Mutating a minibinder against TD and POZ domain-containing protein 5

The target was TD and POZ domain-containing protein 5 from Trichonephila clavata, possibly a single domain of it.

Target sequence: MGGLPPDEAFSLREDIGSLCCRDVLSDMKLRTNTATIPVHTQILGARSSVFRAMFANDMKEKTQGCVDVTDLDDDTVRRMLLFMYSDKLEDLQWESASQLYAASDKYDIASLRSKCSAILQAKLSPTNACQILSLADAHHDKALKKTIQKHIVKQGETIFSSEEWKLFMKANIHLAAETMHLKWNKD

Starting binder: MSEEEFDREYDRLYRRPRDYSKEETIRLVEDVLEILQRKLARGEVPSEREAEIMRRNVAIMDEILEEM

Every structure and outcome here was computed, and none was measured in an assay.

Q37L/E50R was examined first. Binder Q37, on helix 2, hydrogen-bonded to the backbone of target F160 and lay against M169 and M180, while E50, on helix 3, grazed target W184. Predicted binding was greatly diminished. The variant could not be placed reliably on the target, so the cause stayed unclear, and the starting design remained the incumbent.

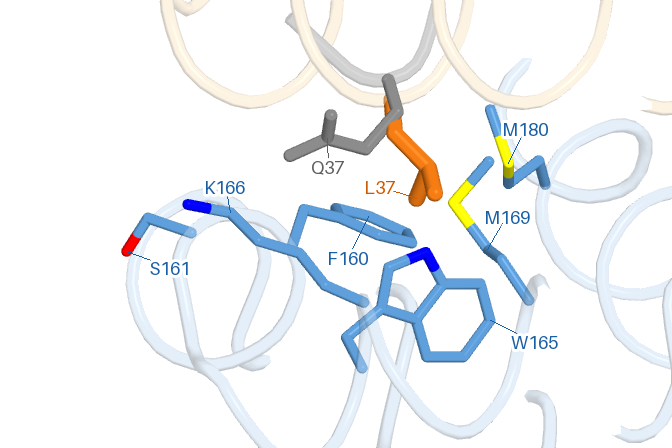
Q37L overlaid on the earlier pose near target F160, M169 and M180, with the old side chain gray, the new one orange and target residues blue. In every panel, a dashed line is a polar contact in that particular model; some don't hold up in repeat predictions, and the text doesn't count them.

In L36F/L40M/A51K, the old L36 only brushed target M180, L40 sat against F160, M180 and K183, and A51 rested on W184. Compared with the incumbent, the mutations produced much tighter predicted binding and were carried forward. F36 now lay on target W184, M40 added W184 to the leucine's contacts, and binder K39 also reached that ring. K51 made only glancing contacts. An aromatic ring and a flexible methionine plausibly enclosed the tryptophan better, though no mutation was tested alone.

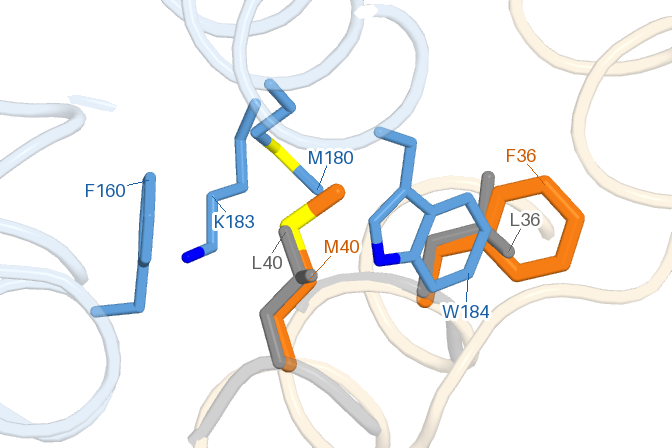
L40M and L36F with target F160, M180, K183 and W184.

F36D/Q37V/A41G altered the contacts of F36 with target W184, Q37 with F160 and M169, and A41 with S161. Per the model, binding moved sharply downward, and no dependable pose emerged. Aspartate may have been a poor partner for the tryptophan face, and glycine may have loosened the helix.

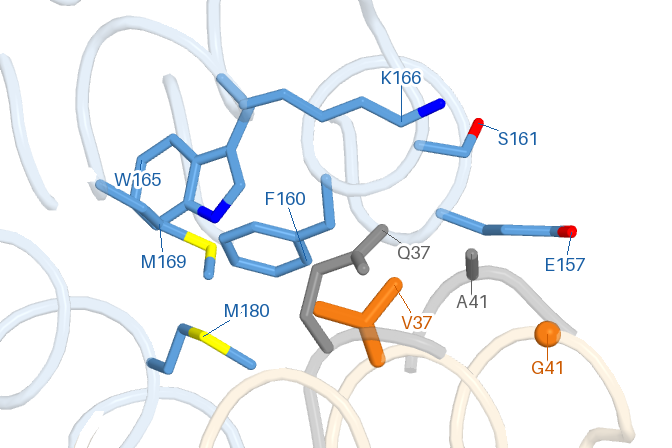
Q37V and A41G near target F160, S161 and M169.

Next came E30S/E50P/R55L. E30 had leaned on target I173 and E50 on W184, while R55 skimmed H181. The predicted call was greatly reduced binding. There was no trustworthy complex to inspect, but proline lacks a backbone NH and could have disturbed helix 3.

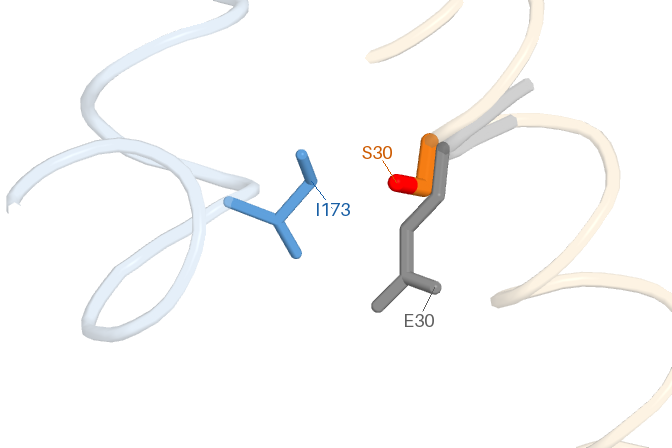
E30S overlaid on the earlier pose beside target I173.

E34D/V58H replaced E34, which scarcely met target M169, and V58, which contacted A177, E178 and H181. Predicted affinity was roughly preserved, and the incumbent stayed. D34 remained marginal, and H58 kept only target H181, suggesting some tolerance at both positions.

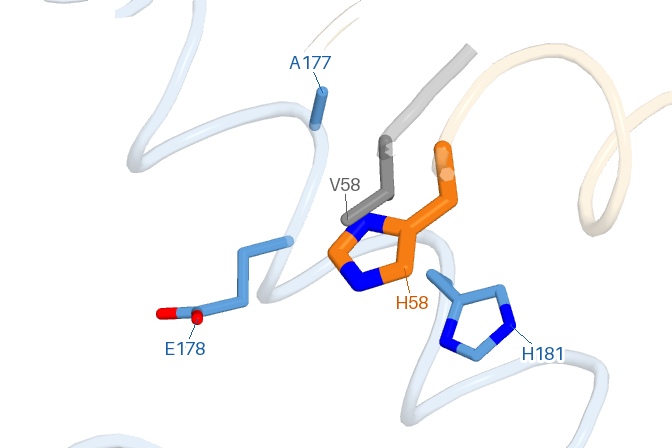
V58H with target A177, E178 and H181.

In L33I/Q37M, L33 had spanned target I173, A177 and M180, and Q37 had met F160 and M169. The sequence containing this pair was predicted to bind far more loosely. Its placement was too uncertain to explain why, although both new side chains were hydrophobic, so greasiness alone was evidently not enough.

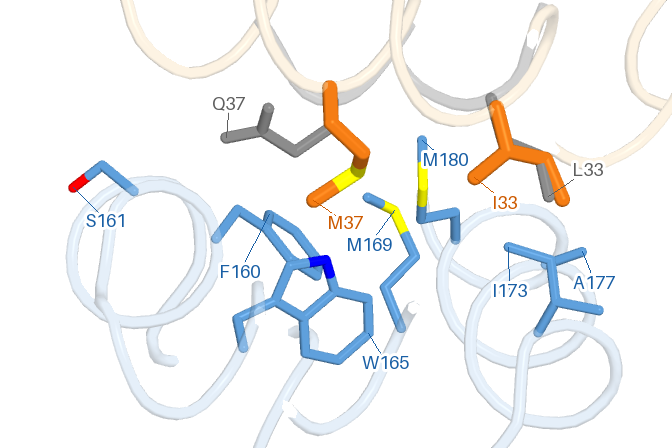
Q37M and L33I near target F160, M169, I173, A177 and M180.

A41G/E44D/K51Y was then examined. A41 touched target S161, loop residue E44 grazed W184, and K51 lightly met W184, N185 and D187. Modelled binding was severely diminished, with no reliable pose. Glycine again removed a methyl group and a good helix former, one possible cause among three.

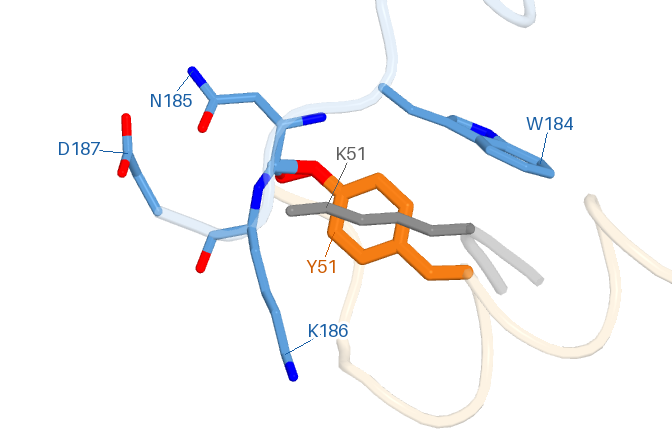
K51Y with target W184, N185 and D187.

Q37N/K39V/M61R changed Q37 at target F160 and M169, K39 at W184, and M61 at H174. Against the incumbent, it produced much looser predicted binding. The model settled on no clear arrangement. Valine may have been too short to reach the tryptophan, and arginine added charge where a nonpolar chain had been.

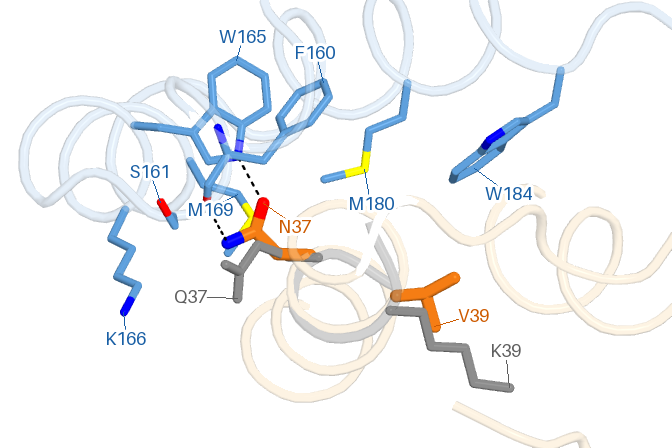
Q37N and K39V near target F160, M169 and W184.

Before E30Q/M61L, E30 rested on target I173 and M61 on H174. Per the model, binding moved upward, and this variant became the incumbent. Q30 kept I173, L61 covered both I173 and H174, and binder V29 joined in at I173. Removing a charge and adding leucine probably suited this hydrophobic spot, though their shares could not be separated.

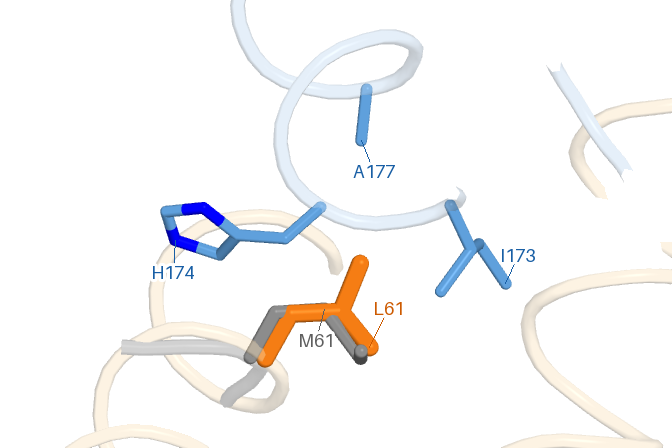
M61L with target I173, H174 and A177.

K39S/M54F/L65F involved K39 on target W184, M54 on A177, M180 and H181, and L65 on H174. The predicted call was reduced binding. S39 still met W184, F54 traded A177 for W184, and F65 added I173. However, binder V29, L33 and E50 lost target I173, M180 and W184, respectively. The larger rings may have displaced existing packing.

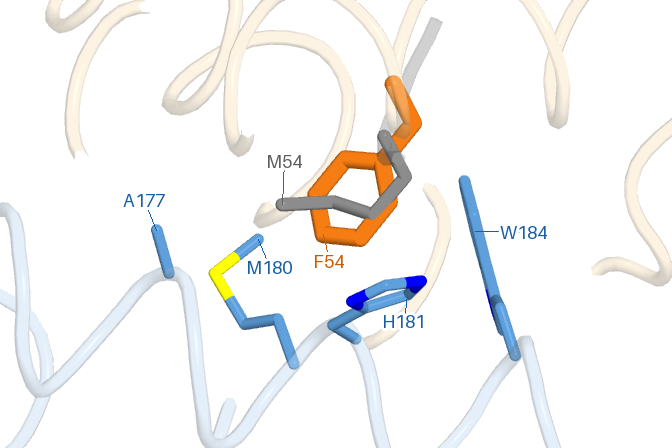
M54F with target A177, M180, H181 and W184.

V29A/K39Q/A41R replaced the residues lying against target I173, W184 and S161, in that order. Predicted affinity slipped a long way, and no credible pose remained. Alanine offered less surface to the isoleucine, and arginine may have been too large for position 41.

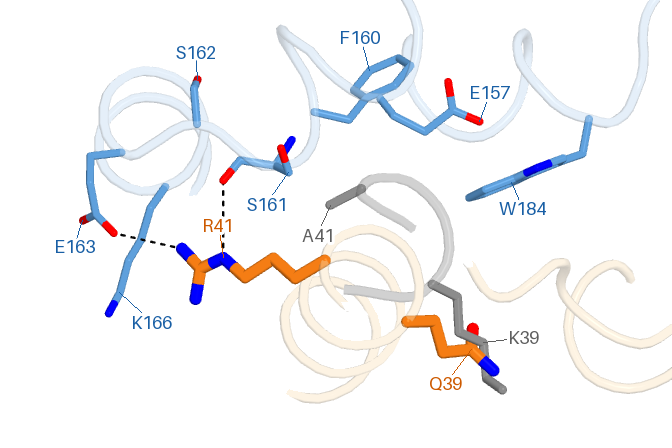
A41R and K39Q near target F160, S161 and W184.

In Q37V/M40E/E50Y, Q37 had contacted target F160, K166 and M169, M40 had bridged F160, M180, K183 and W184, and E50 had touched W184. This sequence bound much more loosely in the prediction. V37 kept only M169, and Y50 had no consistent partner. E40 retained W184 but lost the rest and lay against target E157. Putting a carboxylate in a largely hydrophobic site, beside another acid, was a likely cost.

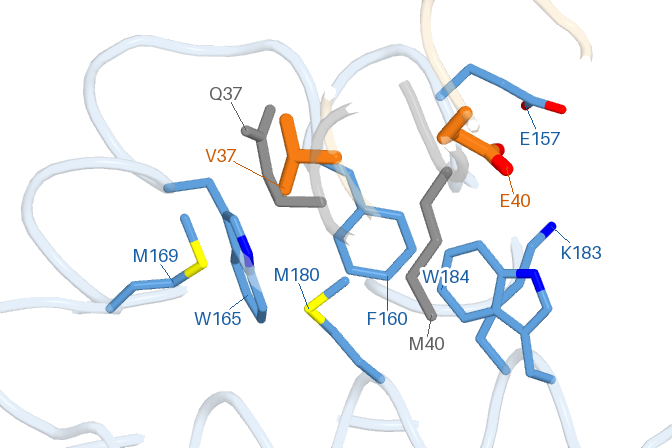
M40E and Q37V with target E157, F160, M169, M180 and W184.

I26V/F36Y/P46M was examined next. I26 touched target I173, while F36 and the loop residue P46 both lay on W184. Predicted binding was strongly diminished. All three replacements kept their partners, so their contacts did not explain the drop. Binder K39 and E50 left W184 as M54 reached it, perhaps reflecting a rearrangement once the rigid proline was gone.

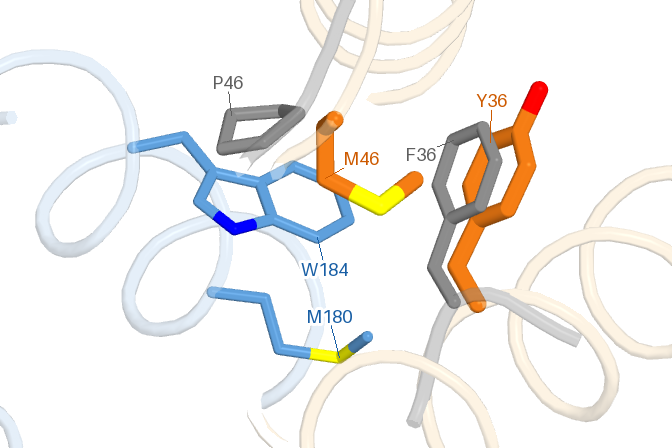
F36Y and P46M with target M180 and W184.

A41D/L65M changed A41, against target S161, and L65, against H174. It produced far looser computed binding than the incumbent. M65 held on to H174, but D41 only skimmed S161 and K166. Despite a new hydrogen bond from binder Q37 to target W165, L33 lost M180, and K39 and E50 lost W184. Aspartate probably fitted badly where a methyl group had sufficed.

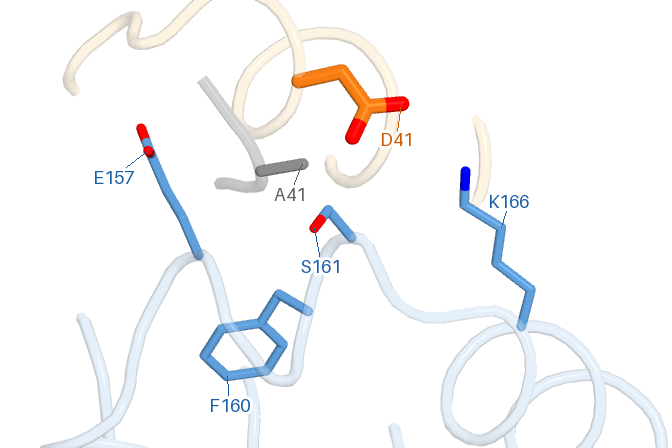
A41D with target E157, F160, S161 and K166.

For L33H/A41R/L61F, the old L33 covered target I173, A177 and M180, A41 met S161, and L61 met I173 and H174. Per the model, binding moved steeply downward. No pose could be trusted, but all three replacements were bulkier, so crowding was plausible.

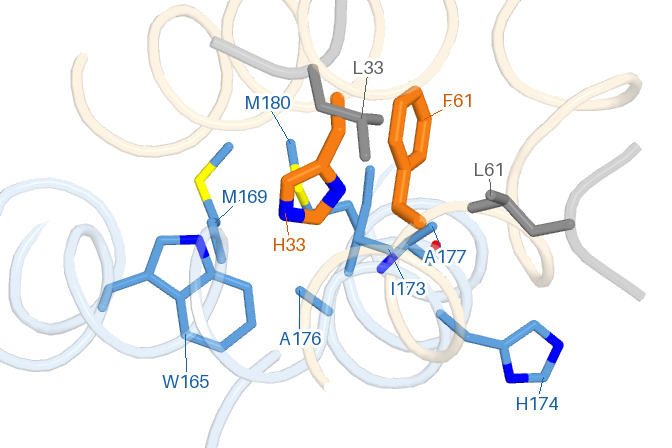
L33H and L61F overlaid on the earlier pose near target I173, H174, A177 and M180.

K39R/R55S/L61Y altered K39 at target W184, R55 at H181, and L61 at I173 and H174. The predicted call was much weaker binding. S55 and Y61 kept those partners, whereas R39 made no lasting contact and binder V58 lost target E178. Reduced cover on the tryptophan or the bulk of tyrosine could have contributed.

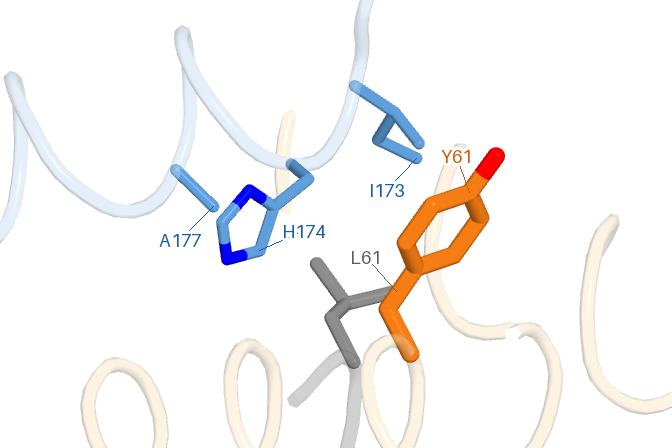
L61Y with target I173, H174 and A177.

In Q37A/M54Q/I64V, Q37 had hydrogen-bonded to the target F160 backbone and touched K166 and M169, M54 had lain on A177, M180 and H181, and I64 had no regular partner. Predicted affinity climbed, making this the incumbent. Q54 hydrogen-bonded to the A177 backbone while keeping M180 and H181. A37 retained M169, V64 stayed off the interface, and binder A41 and Q30 reached target F160 and K170, respectively. The hydrogen bond from Q37 was therefore dispensable here. Alanine may have let helix 2 settle closer while glutamine supplied a polar anchor on helix 3.

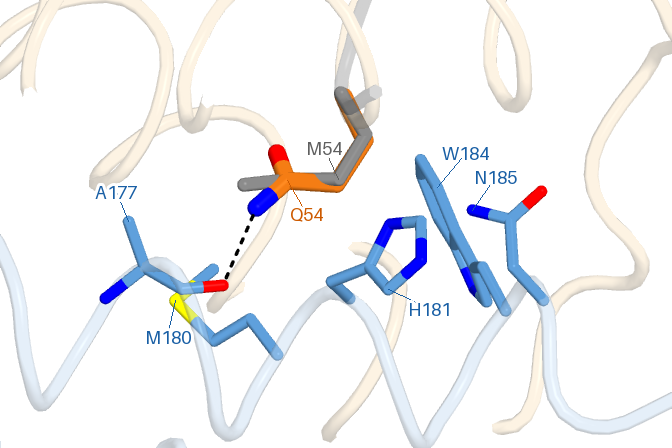
M54Q with target A177, M180 and H181.

K51L/V58Y replaced K51, whose backbone hydrogen-bonded to target N185, and V58, which sat on A177, E178 and H181. The sequence was predicted to bind far more loosely. L51 lay on W184, and Y58 touched H174 and hydrogen-bonded to E178. But the N185 bond disappeared, position 58 left A177 and H181, and binder Q30 and Q54 lost target K170 and M180. The new contacts apparently did not repay the disturbance.

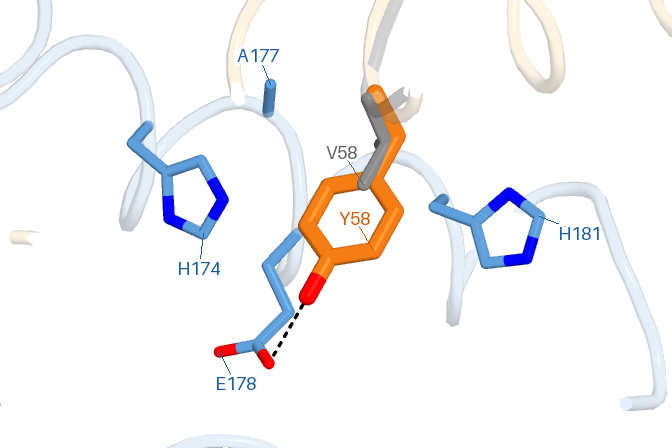
V58Y with target H174, A177, E178 and H181.

The best design was the Q37A/M54Q/I64V variant, which also carried L36F/L40M/A51K and E30Q/M61L. It had a confidently modelled interface and far better predicted binding than the start.

Final binder: MSEEEFDREYDRLYRRPRDYSKEETIRLVQDVLEIFARKMARGEVPSEREKEIQRRNVAILDEVLEEM

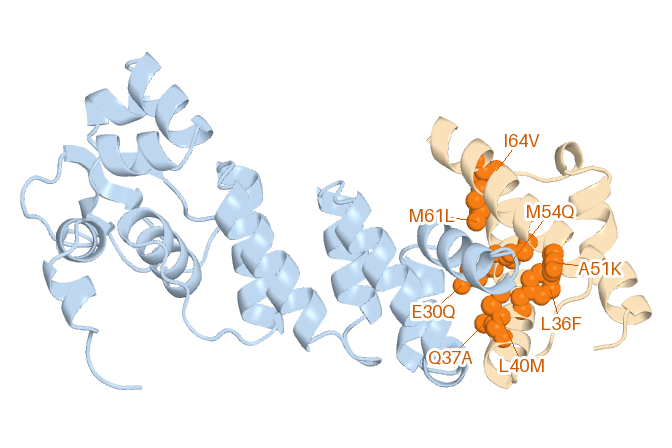
The final complex, with the target pale blue, the binder pale orange and side chains that differ from the start as orange spheres.

For this target, the predictions favored hydrophobic cover in two places. Target W184 was surrounded by binder F36, K39, M40, P46 and E50, with the flexible M40 also reaching F160, M180 and K183. Target I173 took the aliphatic V29, L33 and L61, with L61 and L65 covering H174. The predictions also favored small alanines at binder 37 and 41, facing target M169, F160 and S161, and neutral glutamine at 30. Binder V58 fitted against target A177, E178 and H181, and hydrogen bonds ran from binder Q54 to the A177 backbone, D62 to H174, and the K51 backbone to N185.

They disfavored variants with acids at binder 36, 40 or 41, glycine or arginine at 41, aromatics or arginine at 61, proline in helix 3, or replacements for L33, K39 or P46. Because mutations always came in groups, these preferences were inferences from combinations.